The target is a carboxypeptidase regulatory-like domain-containing protein from an Acidobacteriota bacterium.

Target sequence: MVAGQPPATMLFQGMKTLRFFLLAFSLTTSFAQTKPEVTISPAKVQHSGHVDLRGTGFTPKANVYSHLRRPDGTEFPVLSMMTNDRGEFTHDIDTLILSAGTYEVWVVDESAKTSSNVALFEVTLEQQ

Starting minibinder sequence: MKTYYVKLYYLLKGEEEYNKLPLEEYEAKSPRQAVKKAAKLLAGHPDADVAAEVWDADDDPDFSKPETFYADNPKFDKLDD

Folding the sequences together gives this model.
């Protein structure tokens, strides 16, 4: 005489395990944070030109801090600027009164405690 | 003529911390001219490193699109506008 009673308990265990796993996966995706990135265009500019610095992946509507390092390795004063609703910014670097050389720029997201990549641009001298 | 907001930063020689001036409004023909006008506030600091942010008051209500300027010394006399 054989009674087949055990299968229902195993089905419930499987369903609970699946839901718990999906919840953990959902929590993991809520931690997903876009890495802040900056890009420079153009990367080579004549003296008295303009370079666009564009930022994405920053905290929305937050202060971010733009660093610029000179060719000699020293830094200019750090700028504070705001991101828009999408965590983005655009700013134009006017190169008129910059010396020739290669500059490094990066932007710090203080509220997320992260820094962007380092972007490079070169200022060249123009003979007239 | 347009209305620009300008924010100046300066770092005195030998110091590690920069100073920020309050945001000020200027009437100017261009961002370069607006910075040139604002830089007169730094006439007492001829050897400071300077950075400036300029926003077009009409075009950038969110302050997310500044034009920026950097100078080793106050070289703003060389701004052509």
């Amino acid at each position: 005489m054989v009674a087949g009673q055990p299968p229902a308990t195993m089905l419930f265990q499987g369903m609970k395990t699946l839901r718990f796993f999906l919840l953990a996966f959902s929590l993991t995706t809520s931690f997903a944070q876009t890495k802040p990135e900056v890009t420079i265009s153009p990367a080579k500019v004549q003296h008295s030109g303009h370079v666009d610095l564009r930022g994405t992946g920053f905290t929305p509507k937050a202060n971010v801090y733009s660093h610029l390092r000179r060719p000699d390795g020293t830094e200019f004063p750090v700028l504070s600027m705001m991101t828009n609703d999408r965590g983005e910014f655009t700013h134009d670097i006017d190169t008129l009164i910059l010396s020739a050389g290669t500059y490094e720029v990066w932007v710090v997201d203080e509220s997320a405690k992260t820094s962007s990549n380092v972007a490079l641009f070169e200022v060249t001298l123009e003979q007239q | 003529m347009k209305t620009y907001y300008v924010k100046l930063y300066y770092l005195l020689k030998g110091e590690e911390e920069y100073n920020k001036l309050p945001l000020e409004e200027y009437e100017a023909k261009s961002p370069r001219q607006a910075v040139k006008k604002a830089a007169k506030l730094l006439a007492g600091h001829p050897d400071a490193d300077v950075a400036a942010e300029v926003w077009d008051a009409d075009d950038d209500p969110d302050f997310s699109k500044p034009e920026t300027f950097y100078a080793d010394n106050p070289k703003f006399d060389k701004l052509d506008d």

Every structure and binding outcome here comes from computation, and none has been measured.

## Trial 1: A51G, P66R and K78A

Following A51G, P66R and K78A, the complex with the target is predicted to be far less stable. In the starting design, the binder's Ala51 rests on target Pro77 and Leu79, while its Pro66 lies against target His91 and forms a backbone hydrogen bond with target Asp92. Binder Lys78 only grazes the target. The variant cannot be placed reliably. Both glycine's arrival and proline's removal could loosen the binder's backbone, but no single mutation can be blamed.

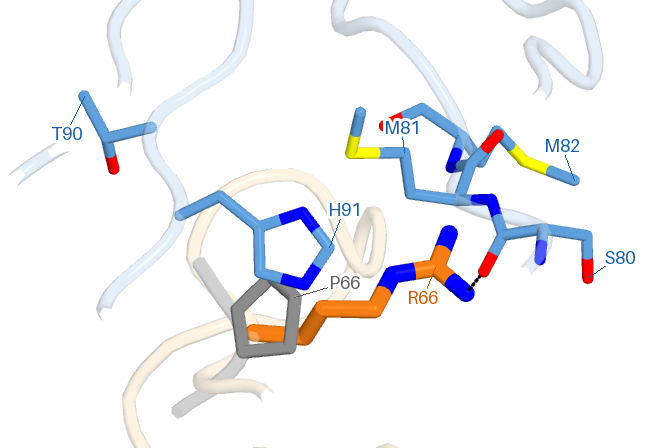
P66R near target Met81, Thr90 and His91, with the old side chain in gray, the new one in orange and target residues in blue. These views use one predicted model apiece and draw its polar contacts as dashes; a bond that most other predictions lack is treated as absent in the text.

## Trial 2: Y9V

Y9V is likely a large improvement. Tyr9, on the binder's first strand, packs against target Leu79 and hydrogen-bonds to the backbone of target Ser80. Valine keeps the Leu79 contact and adds target Pro77, while binder Lys7 gains a hydrogen bond to Ser80. A short, branched side chain probably fits this hydrophobic patch more snugly and may leave room for the lysine. Y9V is carried forward in the running best.

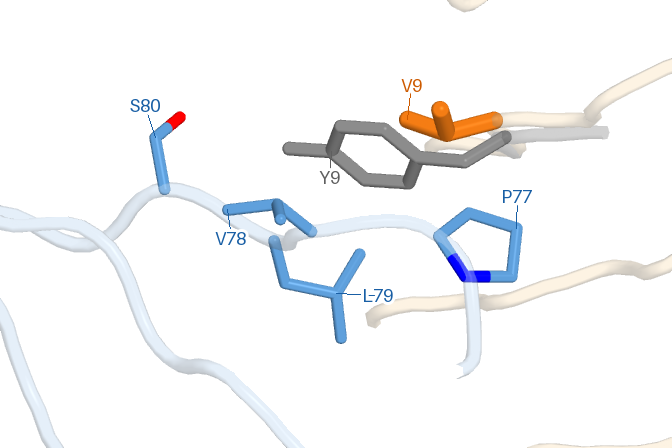
Y9V beside target Pro77, Val78, Leu79 and Ser80.

## Trial 3: F76L

Following F76L, this binder is predicted to bind the target more weakly. The binder's Phe76, in its second helix, packs against Ile97 in a target loop, which leucine hardly reaches. Both side chains are hydrophobic, so the ring's greater reach and surface probably matter. Phenylalanine stays.

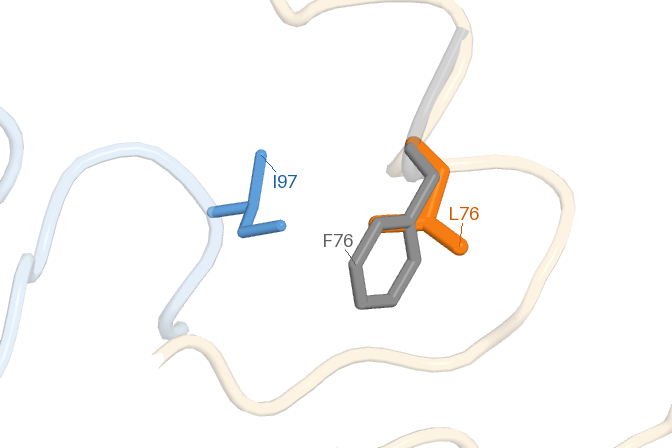
F76L beside target Ile97.

## Trial 4: E53F

For the binder carrying E53F, the modelled association is strongly disfavored relative to the running best. Glu53, on the binder's third strand, lies against target Leu79. Phenylalanine keeps that contact and extends to target Met81 and His91. Meanwhile, binder Thr68 leaves target Leu79 and gains contacts with target His91 and Ile93. The ring may crowd its neighbor, or the glutamate's charge may be missed. Extra contacts need not mean a better fit, and Glu53 is kept.

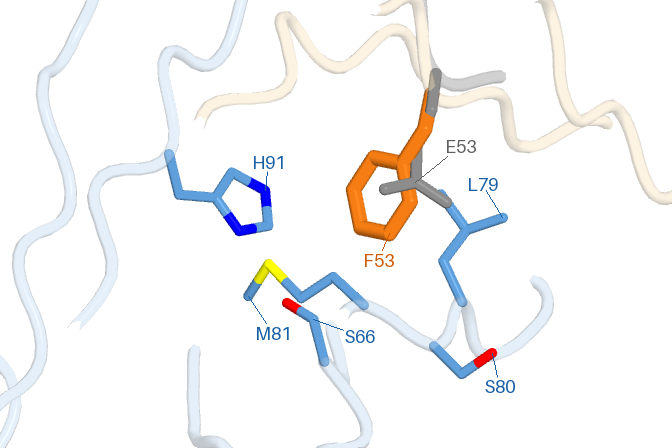
E53F among target Leu79, Ser80, Met81 and His91.

## Trial 5: L79F

Next comes L79F, and the predicted call is that it greatly reduces binding. The binder's own Leu79, in a loop near its C-terminus, packs on target Ile97, and so does phenylalanine. The contacts therefore leave the loss unexplained, although a rigid ring may fit less comfortably here. The leucine remains.

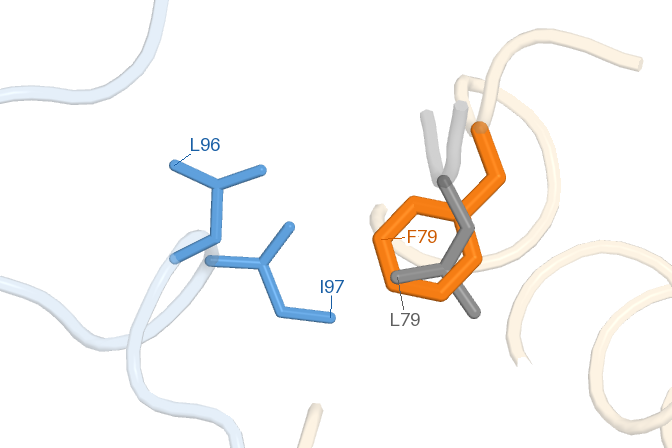
L79F on the binder, next to target Leu96 and Ile97.

## Trial 6: A71M

Should A71M be adopted, the target is expected to be held much more weakly. Ala71, on the binder's fourth strand, touches target Ile97. Methionine does too, but binder Phe76 loses its contact with Ile97, and binder Lys75 loses a hydrogen bond to target Ser99. The longer side chain seems to push the binder's second helix away from this target loop. The mutation is dropped.

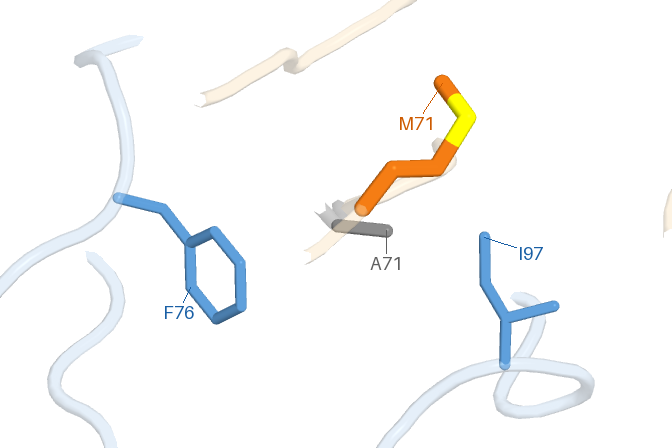
A71M near target Phe76 and Ile97.

## Trial 7: T68H

Following T68H, the computed complex is less stable. The binder's Thr68 packs on target Leu79 and His91, and its backbone pairs with target Asp92 and Asp94, as neighboring strands do in a sheet. Histidine preserves all this and adds packing on target Ile93. It also trades threonine's side-chain hydrogen bond to the Asp92 backbone for one to His91. These contacts do not clearly explain the decline, though a stiff ring may be awkward between the chains. The running best is unchanged.

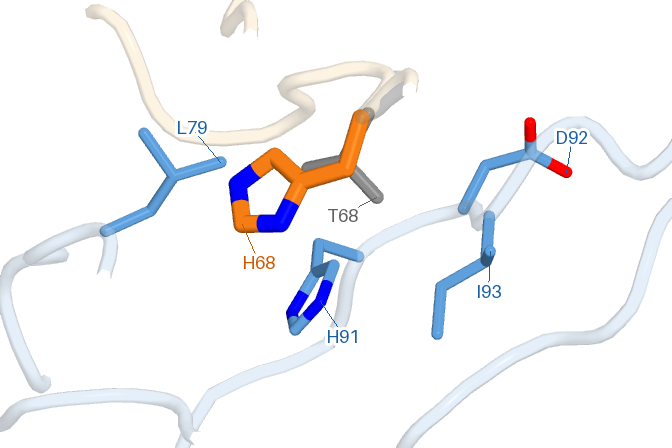
T68H among target Leu79, His91, Asp92 and Ile93.

## Trial 8: R32Y

R32Y is likely a major setback. Arg32, in the binder's first helix, forms a salt bridge with target Asp94 and packs on target Leu96. Tyrosine keeps Leu96 and reaches target Ile97, but loses Asp94. Arginine offers both a greasy stem for the leucine and a positive tip for the aspartate, and added packing apparently cannot replace the charge pair. Arg32 stays.

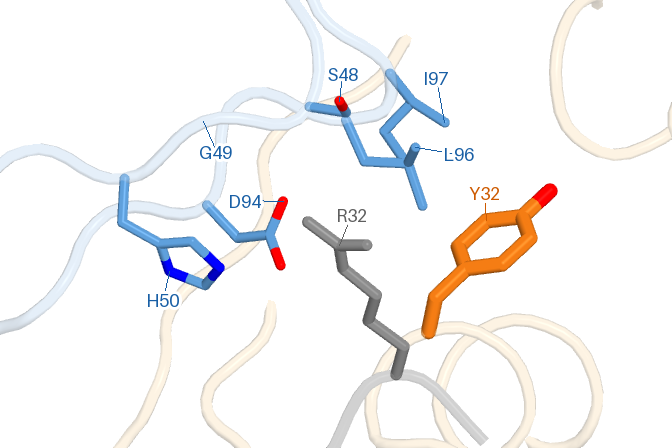
R32Y near target Asp94, Leu96 and Ile97.

## Trial 9: P66L, Y70F and L79V

Following P66L, Y70F and L79V, this binder is predicted to bind far more weakly. In the running best, binder Pro66 sits against target His91 and binder Leu79 against target Ile97. Tyr70, on the binder's fourth strand, nestles among target Leu68, Phe76, Leu79 and Ile93. No dependable bound arrangement emerges for the variant, so its new contacts are unknown. The effects of the mutations cannot be separated here, and none is kept.

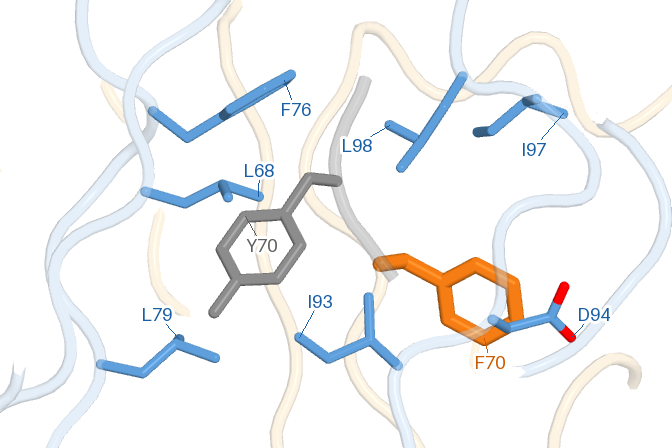
Y70F among target Leu68, Phe76, Leu79 and Ile93.

## Trial 10: V9L

For the binder carrying V9L, the predicted association is heavily disfavored relative to the running best. Binder Val9 touches both Pro77 and Leu79 of the target. Leucine retains Leu79 but misses Pro77, as the original tyrosine does. Valine branches closer to the backbone, which suits a strand and probably puts its methyl groups where this patch needs them. Val9 is retained.

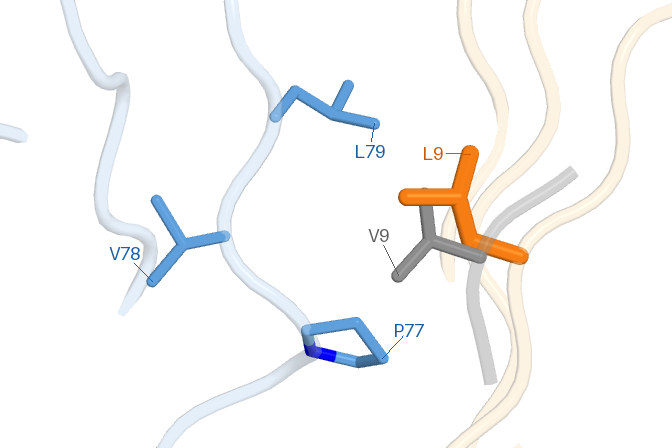
V9L beside target Pro77, Val78 and Leu79.

## Trial 11: A51F, F69N and D80Y

Taking A51F, F69N and D80Y together, the predicted call is sharply reduced binding. Beforehand, binder Ala51 fits against target Pro77 and Leu79, binder Phe69 lies on target Asp94, and binder Asp80 just brushes target Leu96. The variant's position on the target is too uncertain to read. A ring in alanine's small space could clash, and asparagine could weaken the fourth strand, but neither idea is tested alone. The set is discarded.

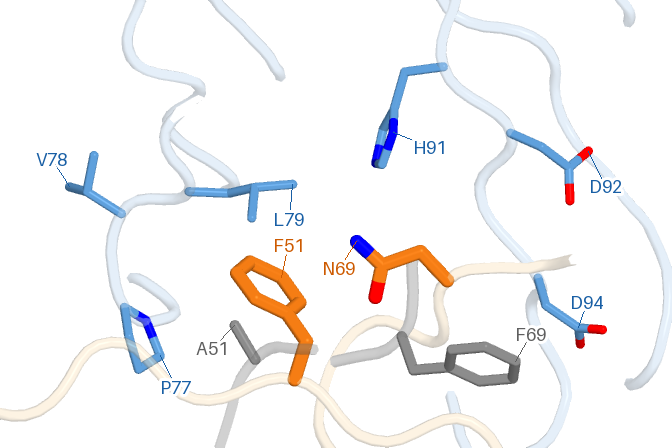
A51F and F69N near target Pro77, Leu79, Asp92 and Asp94.

## Trial 12: E53H

Should E53H be adopted, the target is expected to be held more weakly. Histidine keeps binder Glu53's contact with target Leu79 and adds a hydrogen bond to the backbone of target Ser80. However, binder Thr68 loses both its packing on target Leu79 and its hydrogen bond to the target Asp92 backbone. As with phenylalanine, the charge is gone and a neighbor is disturbed, though this polar ring costs less. Glutamate stays.

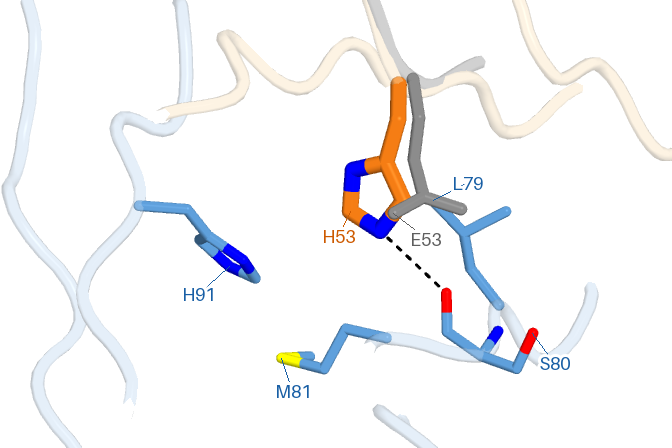
E53H among target Leu79, Ser80, Met81 and His91.

## Trial 13: R32I, D49S and K75L

Following R32I, D49S and K75L, the complex is predicted to be much less stable. Binder Ile32 still touches target Leu96 but cannot make arginine's salt bridge to target Asp94. Binder Ser49 keeps target Pro77, yet reduces aspartate's salt bridge with target Arg70 to a hydrogen bond. Binder Leu75 scarcely meets target Ile97 and Ser99, where lysine packs and hydrogen-bonds, respectively.

Binder Pro66 also loses its backbone pairing with target Asp92. The combined loss of polar links is a plausible cause, though each mutation's share is unknown. None is carried forward.

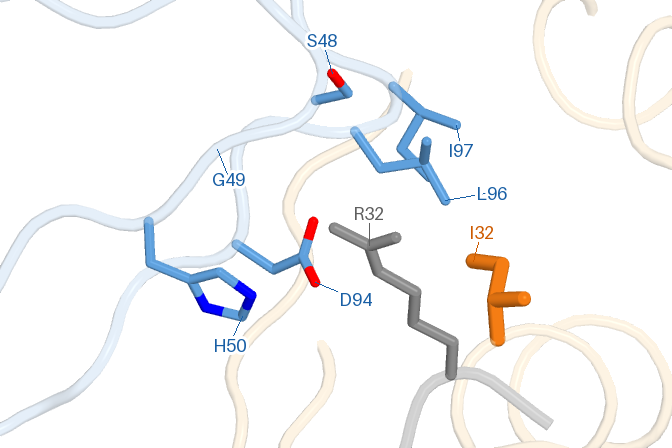
R32I near target Asp94, Leu96 and Ile97.

## Trial 14: F63P, T68Q and A71G

The combination of F63P, T68Q and A71G is likely an improvement. Phe63, in a binder loop, has no lasting target contact, and proline only skims target Met81 and Met82. Its neighbor, binder Ser64, now settles against target Thr83, Asn84 and Phe89. Binder Gln68 preserves threonine's packing and backbone pairing, with its side chain now hydrogen-bonding to target His91. Binder Gly71 has only a faint contact with target Phe76 and Ile97, where alanine packs on Ile97.

Proline may shape the loop to extend the interface, but no mutation can be credited alone. The His91 bond is hardly a sufficient explanation, since T68H makes one too. All three mutations join the running best.

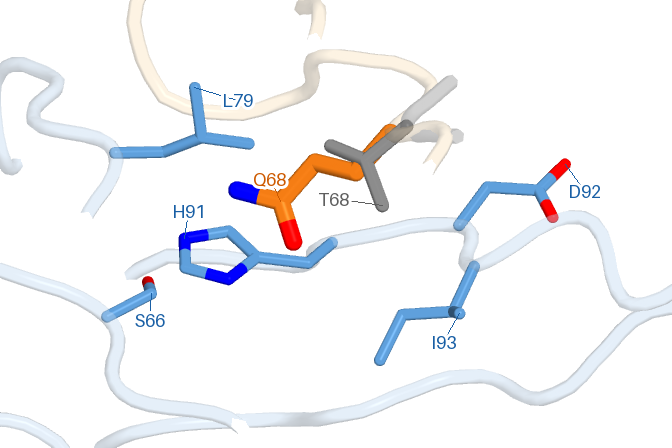
T68Q among target Leu79, His91, Asp92 and Ile93.

## Trial 15: Y70Q

Following Y70Q, this binder is expected to bind far more weakly. In the running best, binder Tyr70 packs against target Leu68, Phe76 and Leu79. With glutamine, no convincing complex is modelled. A slim, polar side chain probably cannot cover this hydrophobic cluster as a ring does. Tyr70 is kept.

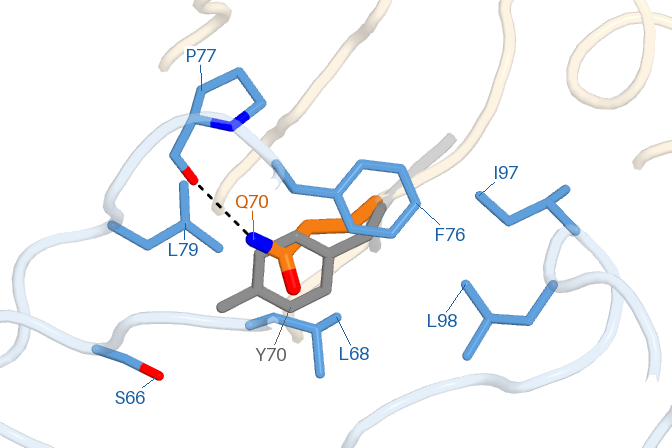
Y70Q near target Leu68, Phe76 and Leu79.

## Trial 16: Y70F

For the binder carrying Y70F alone, the computed association is strongly disfavored relative to the running best. Phenylalanine lacks only tyrosine's hydroxyl and might seem well suited to target Leu68, Phe76 and Leu79, yet the binder finds no trustworthy placement. The hydroxyl's reach or polarity may matter, but Tyr70 shows no hydrogen bond to the target, so the contacts do not settle why. Tyrosine stays.

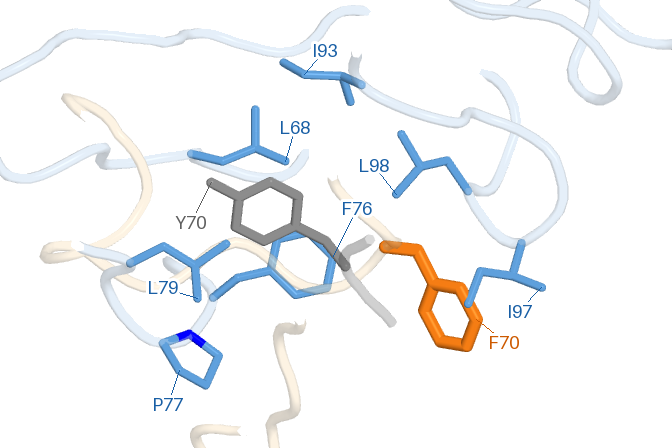
Y70F, with the variant laid onto the earlier design's pose, near target Leu68, Phe76 and Leu79.

## Trial 17: E53M

For E53M, the predicted call is a large reduction in binding. In the running best, binder Glu53 packs on target Leu79 and also hydrogen-bonds to the backbone of target Ser80. Methionine makes no steady target contact. Binder Lys7 also loses its hydrogen bonds to Ser80, and binder Pro66 leaves target Met81. Phenylalanine, histidine and methionine all remove the negative charge, which suggests that the carboxylate helps organize this region, perhaps by positioning Lys7. Glu53 remains.

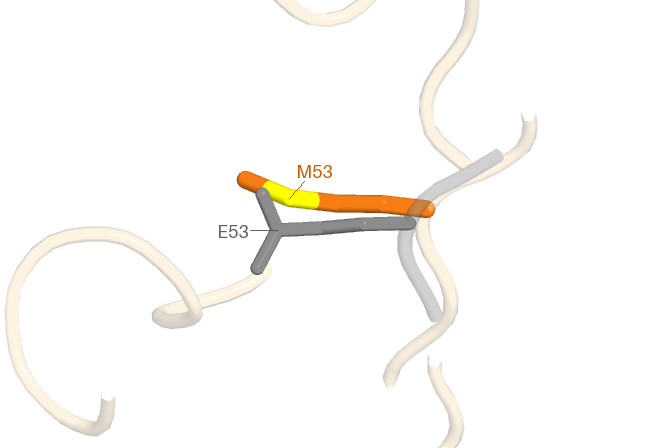
E53M, with the old binder laid onto the new pose and no target residue close enough to be drawn.

## Trial 18: Y70W

Should Y70W be adopted, the target is predicted to be held about equally tightly. At binder position 70, tryptophan keeps tyrosine's contacts with target Leu68, Phe76 and Leu79, adds target Ser66 and Ile93, and hydrogen-bonds to the backbone of target Pro77. Like tyrosine, it combines an aromatic surface with a hydrogen-bond donor, which may be why it is tolerated. The extra contacts bring no clear gain, so the running best keeps Tyr70.

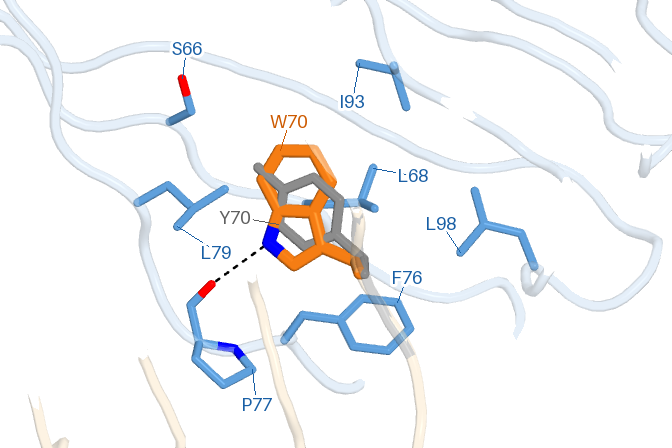
Y70W among target Ser66, Leu68, Phe76, Pro77, Leu79 and Ile93.

## The final design

The best design overall comes from trial 14 and carries Y9V, F63P, T68Q and A71G. It is predicted to bind far better than the starting design, and its interface is modelled with confidence.

Final sequence: MKTYYVKLVYLLKGEEEYNKLPLEEYEAKSPRQAVKKAAKLLAGHPDADVAAEVWDADDDPDPSKPEQFYGDNPKFDKLDD

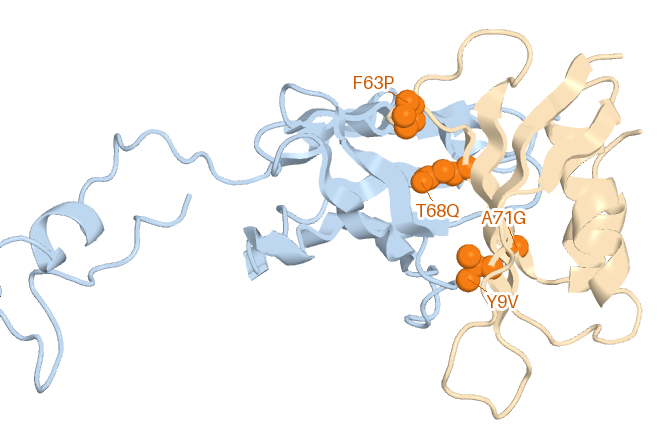
The whole final complex, with the target in pale blue, the binder in pale orange and side chains that differ from the start as orange spheres.

## What this target wants

The predictions favor a binder whose residues 66 and 68 pair through the backbone with the target strand carrying Asp92 and Asp94, while side chains cover the nearby hydrophobic surface. Target Pro77 and Leu79 suit compact partners, with valine preferred at binder position 9 and alanine retained at 51. The cluster of target Leu68, Phe76 and Leu79 favors an aromatic with a polar group at binder position 70, either tyrosine or tryptophan. Target Ile97 is best served by binder Phe76 and Leu79, with a small residue at binder position 71.

Around this packing, the favored designs keep binder Arg32 opposite target Asp94, and binder Asp49 and Asp72 opposite target Arg70. Binder Lys7 and Glu53 hydrogen-bond to target Ser80, and binder Lys75 to target Ser99. Binder Pro63, Gln68 and Gly71 are supported only as a set.

The predictions discourage larger side chains at binder positions 9, 71 and 79, histidine at 68, leucine at 76, and glutamine or phenylalanine at 70. Above all, they warn against trading Arg32 or Glu53 for uncharged residues, even when the replacement touches more of the target.